The target is the C-type lysozyme inhibitor domain-containing protein from Metallibacterium scheffleri, possibly just one domain of it.

Target sequence: MRVDWADNRCAAQTGVGTAKFIWQVAQPVKGSTELYVRSPPGPQTLFAAGGQQGSAVTGAWVQAGQEFTLRTHDGRELAIVRMRYTPCQ

Starting nanobody, numbered sequentially along the chain: EVQLVESGGGLVQPGGSLRLSCAASGRTSSLYTMAWFRQAPGQEREFVAGIMLSYDLPLYADSVRGRFTNSRDNSKNTLYLQMNSLRAEDTAVYYCAASEREGGVFLGGGPGFKYWGQGTLVTVSS

Co-folded model of the target and the binder:
Amino acid sequence: MRVDWADNRCAAQTGVGTAKFIWQVAQPVKGSTELYVRSPPGPQTLFAAGGQQGSAVTGAWVQAGQEFTLRTHDGRELAIVRMRYTPCQ
Amino acid sequence: EVQLVESGGGLVQPGGSLRLSCAASGRTSSLYTMAWFRQAPGQEREFVAGIMLSYDLPLYADSVRGRFTNSRDNSKNTLYLQMNSLRAEDTAVYYCAASEREGGVFLGGGPGFKYWGQGTLVTVSS
């Protein structure tokens, strides 16, 4: 799973931004792939879904420390990304 | 070229049940995802339940998991939402939505959904 700040922002000035996620699973997937977000220690919330591959763009609510977990429908974790601020230059 | 019409809303007591229907018409063969969203007064529209049509796989918001069941009738292009154990916080206008993309973005009021119904009101009140 690949993630980028979609609005080209360095997030240090406001604390929130927009992110773009792209994923493609190498192994065959039966059913959906599901991308969840949480702000630890809070609960996971379904953000987006796809199949063998997928993409999704968030709204302007992404902060450093939020965790995005890609899972199969049956609960197998495929990837985890913790968001980090890119330094402003 | 895709129209969605919701029905089945009404007044129900807490603990009661209600079944919503969403009839799809037009170019329905282009649809890959259907979902229910709801909006209470003064609140942002939120995801309730969805179905990825290629997999016949239901997806649920945590707040409704175990109480609501998403299903469909392929021969009629109709999506159903069976709502059980209804609570006052389930009071909202319920919208059917559809997308020509497999999957989609659910959080944020369904920004990736192209087609929307006009909604059906569900009121849960004693």

All structures and binding effects here come from computation, and none is an experimental measurement.

Round 1 makes the binder substitutions M52→H + G104→V, giving a large predicted loss. In the parent sequence, M52 in CDR2 rests against target S32 and G50, while G104 in CDR3 forms a backbone hydrogen bond with target A49. The variant has no reliable pose. Histidine is more polar and less pliable than methionine and may fit poorly, but the two effects cannot be separated.

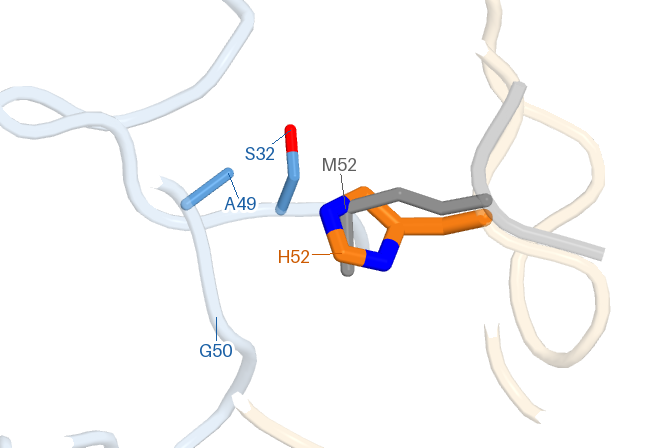
M52→H near target S32, A49 and G50, with the old side chain gray, the new one orange and target residues blue. Each close-up shows one of several predicted models, with close polar atoms joined by dashes; only those that persist from model to model count as bonds in the text.

In round 2, L59→V + V105→I, predicted affinity decreases. Binder L59 originally touches target E34, and V105 lies against target F47 and A56. Both positions stay hydrophobic, yet the model cannot place the variant with confidence. Valine may be too short at 59, or isoleucine too bulky at 105.

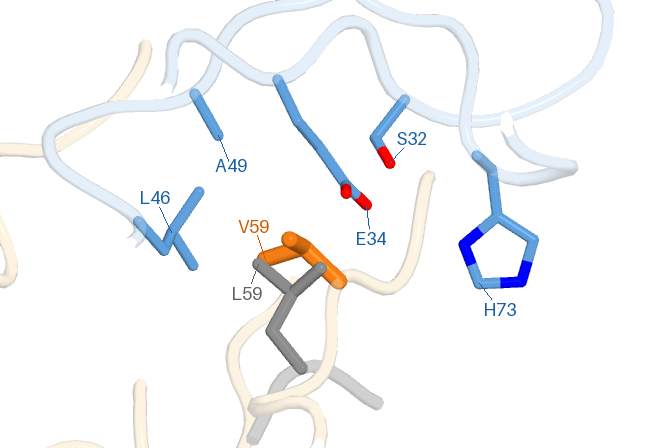
L59→V with target S32, E34, L46, A49 and H73.

Round 3 tries F106→R + L107→S + F113→Y, which is computed to be strongly unfavorable. Binder F106 covers target L46, A48 and A49, L107 meets target T45, F47 and W61, and both hydrogen-bond to the target F47 backbone. F113 has no consistent contact. No dependable pose remains, plausibly because a charge and a small hydroxyl are poor covers for this mostly nonpolar surface.

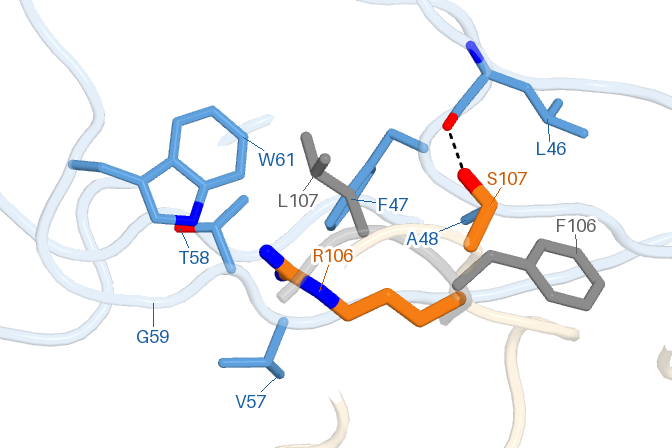
F106→R + L107→S beside target L46, F47, A48 and W61.

With L59→F + E102→L + G103→Q in round 4, the modelled interaction gets much weaker and the pose becomes uncertain. A rigid ring replaces the leucine next to target E34, while binder E102 and G103 only graze target A49 and G50. Crowding at 59 or an altered CDR3 shape could be responsible, but the contacts do not settle it.

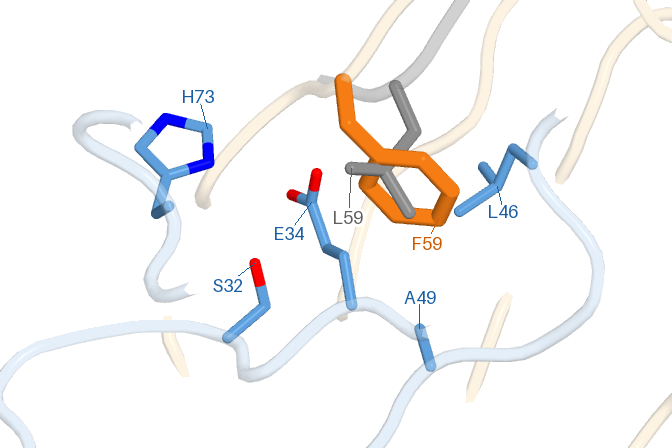
L59→F with target S32, E34, L46, A49 and H73.

Round 5, Y55→A + F106→G + L107→I, yields a far poorer predicted binder, with no trustworthy placement. It removes two aromatic rings: Y55 from against target G31 and G51, and F106 from target L46, A48 and A49. Glycine also loosens a backbone that pairs with the target strand, and isoleucine shifts the branching beside target W61. Lost packing is a likely cause.

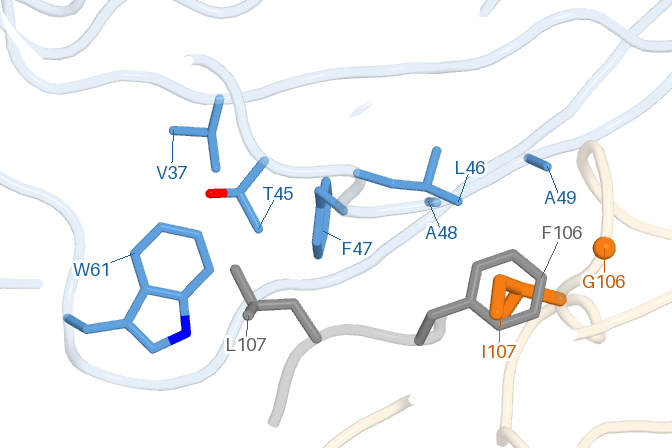
L107→I + F106→G, laid onto the earlier design's pose, near target L46, F47, A48, A49 and W61.

Round 6 combines Y55→S + G104→I for another large predicted loss. Serine keeps a hydroxyl but lacks the flat face that tyrosine lays on target G31 and G51. Glycines leave the backbone exposed, which often suits an aromatic partner. The variant's pose is unresolved, however, and the isoleucine beside target A49 may contribute too.

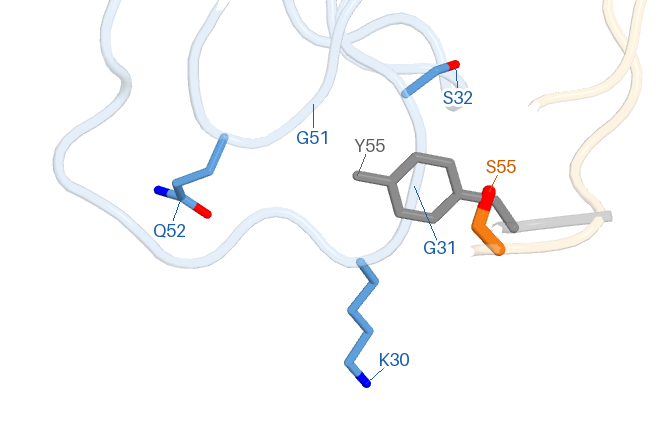
Y55→S near target G31, S32 and G51.

For G104→V + F106→R in round 7, predicted affinity decreases sharply. Both binder positions hydrogen-bond to the target backbone in the parent sequence, at A49 and F47 respectively, and the variant finds no convincing pose. As in round 3, arginine brings a charge to the nonpolar patch around target L46. That makes it a reasonable suspect, though it is never tested alone.

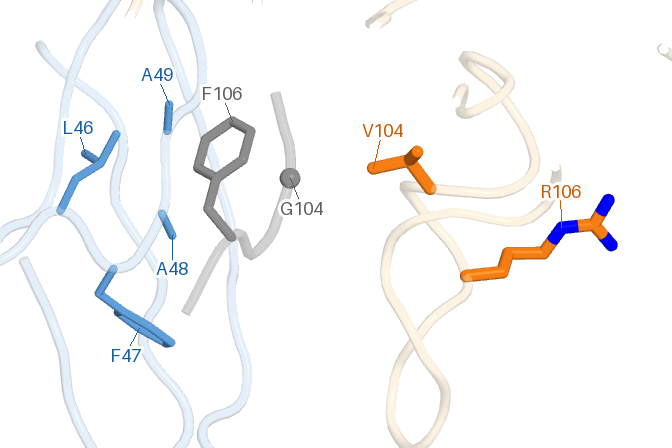
F106→R + G104→V, laid onto the earlier design's pose, with target L46, F47, A48 and A49.

Round 8 introduces R101→K + G103→V + F106→M, and the modelled interaction gets far weaker. Binder R101 hydrogen-bonds to target S55, including its backbone, and lysine keeps the charge but not the forked hydrogen-bonding group. Methionine keeps 106 hydrophobic but gives up the ring, and valine fills out a position that hardly meets the target. With no credible pose, the cause stays open.

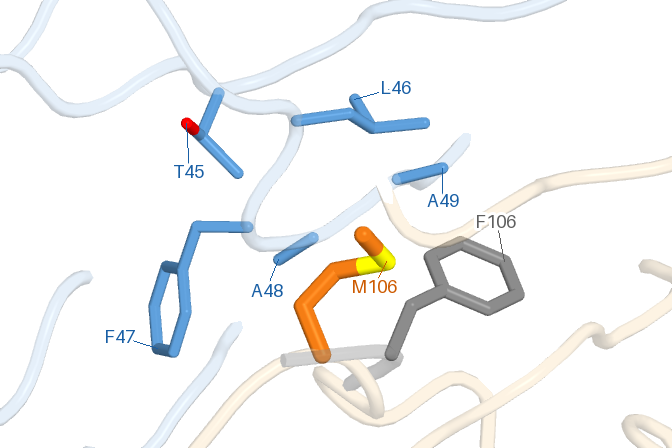
F106→M with target T45, L46, F47, A48 and A49.

Round 9's pair, M52→E + Y55→R, is computed to be highly unfavorable. The original side chains sit on target S32 and G50, and on G31 and G51, respectively. None of these offers a countercharge, so burying glutamate or arginine there probably costs hydration with little in return. Again the binder cannot be placed reliably.

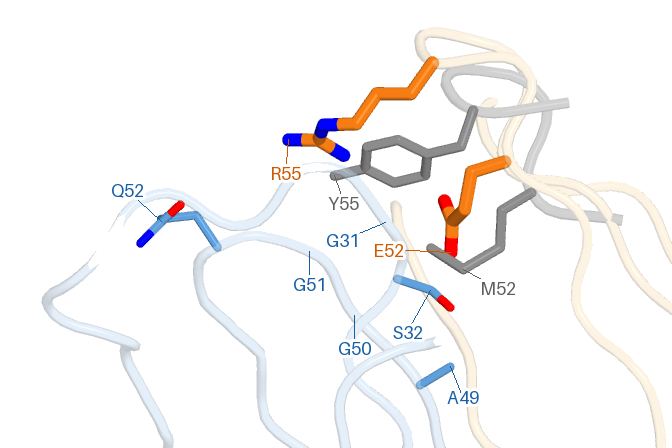
Y55→R + M52→E near target G31, S32, G50 and G51.

Round 10 brings L57→T + P58→T, a predicted gain. Binder L57 leans on target G31, S32 and H73. Threonine keeps the G31 and H73 contacts and forms a hydrogen bond to S32, so a small polar side chain seems well matched to this edge. Position 58 only brushes target H73 either way, although removing proline could relax CDR2. Both substitutions enter the parent sequence.

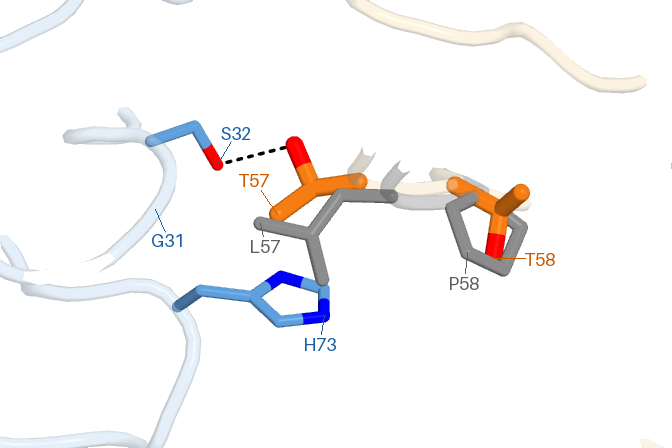
L57→T + P58→T with target G31, S32 and H73.

In round 11, T57→R + G103→P + L107→I makes a much poorer predicted binder, lacking any well-defined pose. Arginine removes the hydroxyl suited to target S32, proline constrains the CDR3 backbone near target A49 and G50, and isoleucine reshapes the side chain against target F47 and W61. Any of these could matter.

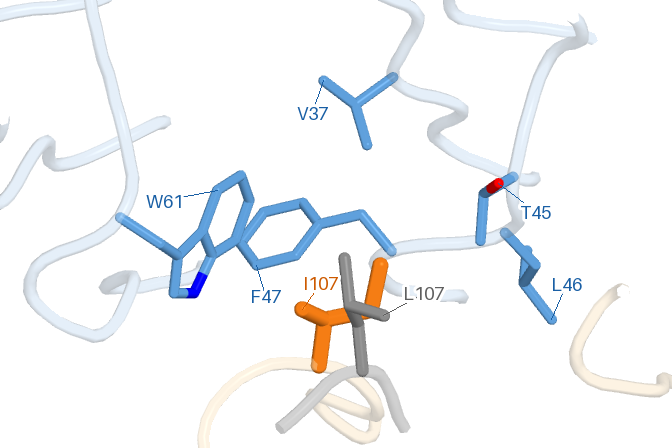
L107→I with target V37, T45, L46, F47 and W61.

Round 12 tests G104→V + G110→H, and predicted affinity is essentially unchanged. V104 keeps the backbone hydrogen bond to target A49, so valine can fit here, which points toward its partner substitutions in rounds 1 and 7. Binder 110, previously without a stable contact, bonds to the target V57 backbone. Binder G108 does likewise with target G59, and F106 gains packing on target F47. Why these additions bring no benefit is unclear, and the parent sequence stays.

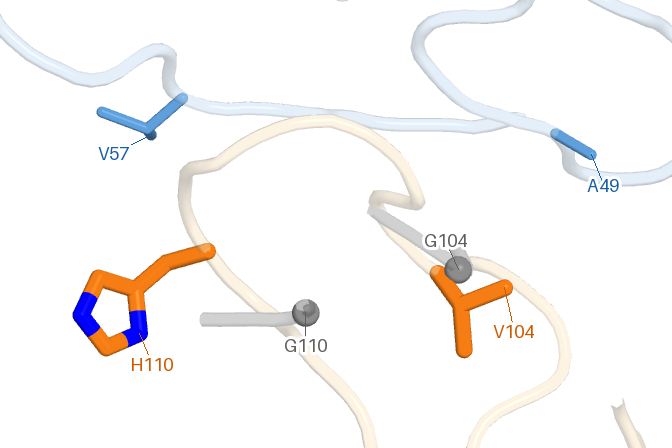
G104→V + G110→H with target A49 and V57.

Round 13 makes S54→G + G103→V + G104→V, and predicted affinity increases greatly. Where glycine only skimmed target A49 and G50, V103 now reaches target W23. V104 retains its backbone bond to target A49, binder 54 has no lasting contact before or after, and V105 loses touch with target A56.

The new hydrophobic contact is an attractive explanation, and two valines may also steady the loop in a strand-like shape. Still, no substitution is isolated, and V103 did not rescue round 8. All three join the parent sequence.

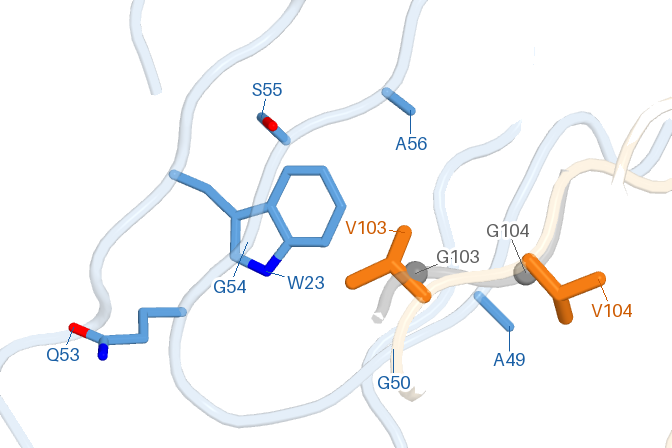
G103→V + G104→V near target W23, A49, G50 and A56.

With round 14's Y55→H + L107→Q, the modelled interaction gets weaker. Binder Y55 by now spans target G31, S32, G50 and G51 and hydrogen-bonds to the G51 backbone. The smaller histidine covers only G31 and S32, bonding to the G31 backbone instead. Q107 still contacts target F47 and W61 but loses the backbone bond to F47. Both changes plausibly contribute.

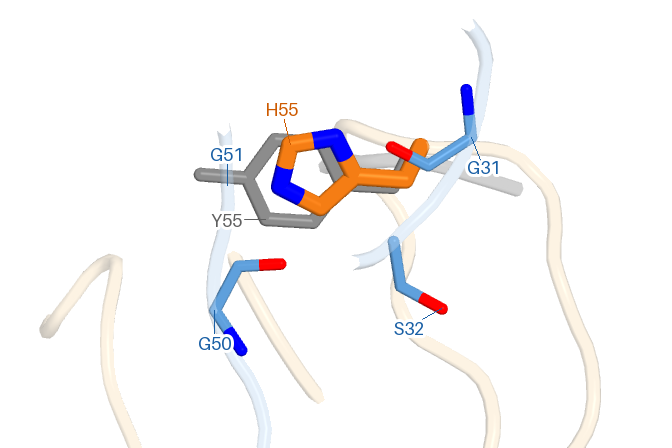
Y55→H with target G31, S32, G50 and G51.

Round 15, L59→S + E102→Q, produces a large predicted loss and no clear pose. Binder L59 lies against target E34 and L46 in the parent sequence, and serine is probably too small and polar to replace it. Glutamine removes a charge at a position only loosely touching target A49 and G50, so any effect it has may be indirect.

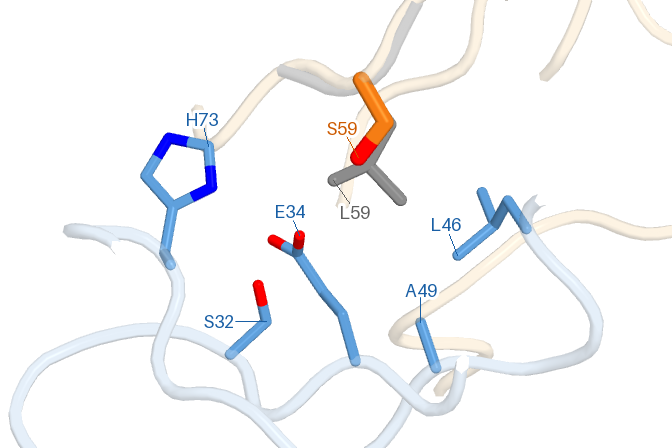
L59→S, laid onto the earlier design's pose, near target S32, E34, L46, A49 and H73.

In round 16, L59→Y + L107→F is computed to be very unfavorable. Y59 keeps target E34 and L46, adds A49 and H73, and hydrogen-bonds to S32. F107 keeps leucine's contacts and adds target T45. Elsewhere, though, binder Y55 loses target G50 and its hydrogen bond to G51, and T57 loses target G31. The larger rings may push CDR2 out of position, outweighing their own extra contacts.

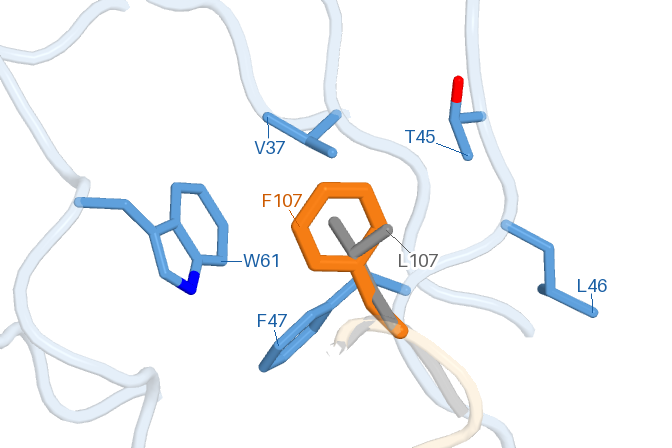
L107→F with target V37, T45, L46, F47 and W61.

The best design overall comes from round 13 and carries S54→G + L57→T + P58→T + G103→V + G104→V. It is a far better predicted binder than the start, with a confidently modelled interface.

Final sequence: EVQLVESGGGLVQPGGSLRLSCAASGRTSSLYTMAWFRQAPGQEREFVAGIMLGYDTTLYADSVRGRFTNSRDNSKNTLYLQMNSLRAEDTAVYYCAASEREVVVFLGGGPGFKYWGQGTLVTVSS

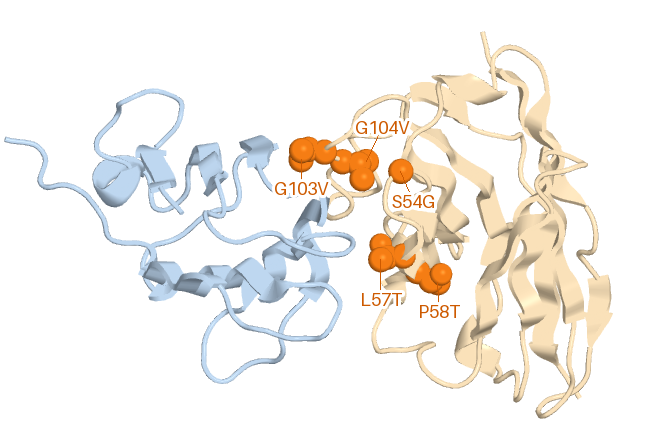
The whole final complex, with the target pale blue, the binder pale orange and side chains that differ from the start as orange spheres.

The predictions favor a CDR3 that pairs with the target strand through backbone hydrogen bonds, from binder 104 to target A49 and from 106 and 107 to target F47. Its side chains should be nonpolar: V103 against target W23, valine at 104, V105 against target F47, F106 over target L46, A48 and A49, and L107 between target F47 and W61. The binder's own framework F47 adds a contact with target L46.

In CDR2, the models prefer M52 against target A49, a full tyrosine ring at 55 on the glycine-rich surface, a small hydroxyl-bearing T57 beside target S32, and a medium-sized L59 against target E34 and L46. They disfavor variants with charges at binder 52, 55, 57 or 106, without the aromatic residue at 55 or 106, or with either leucine at 59 and 107 replaced, even by a larger residue making more contacts. Because every round changes several residues, these preferences are inferences from combinations.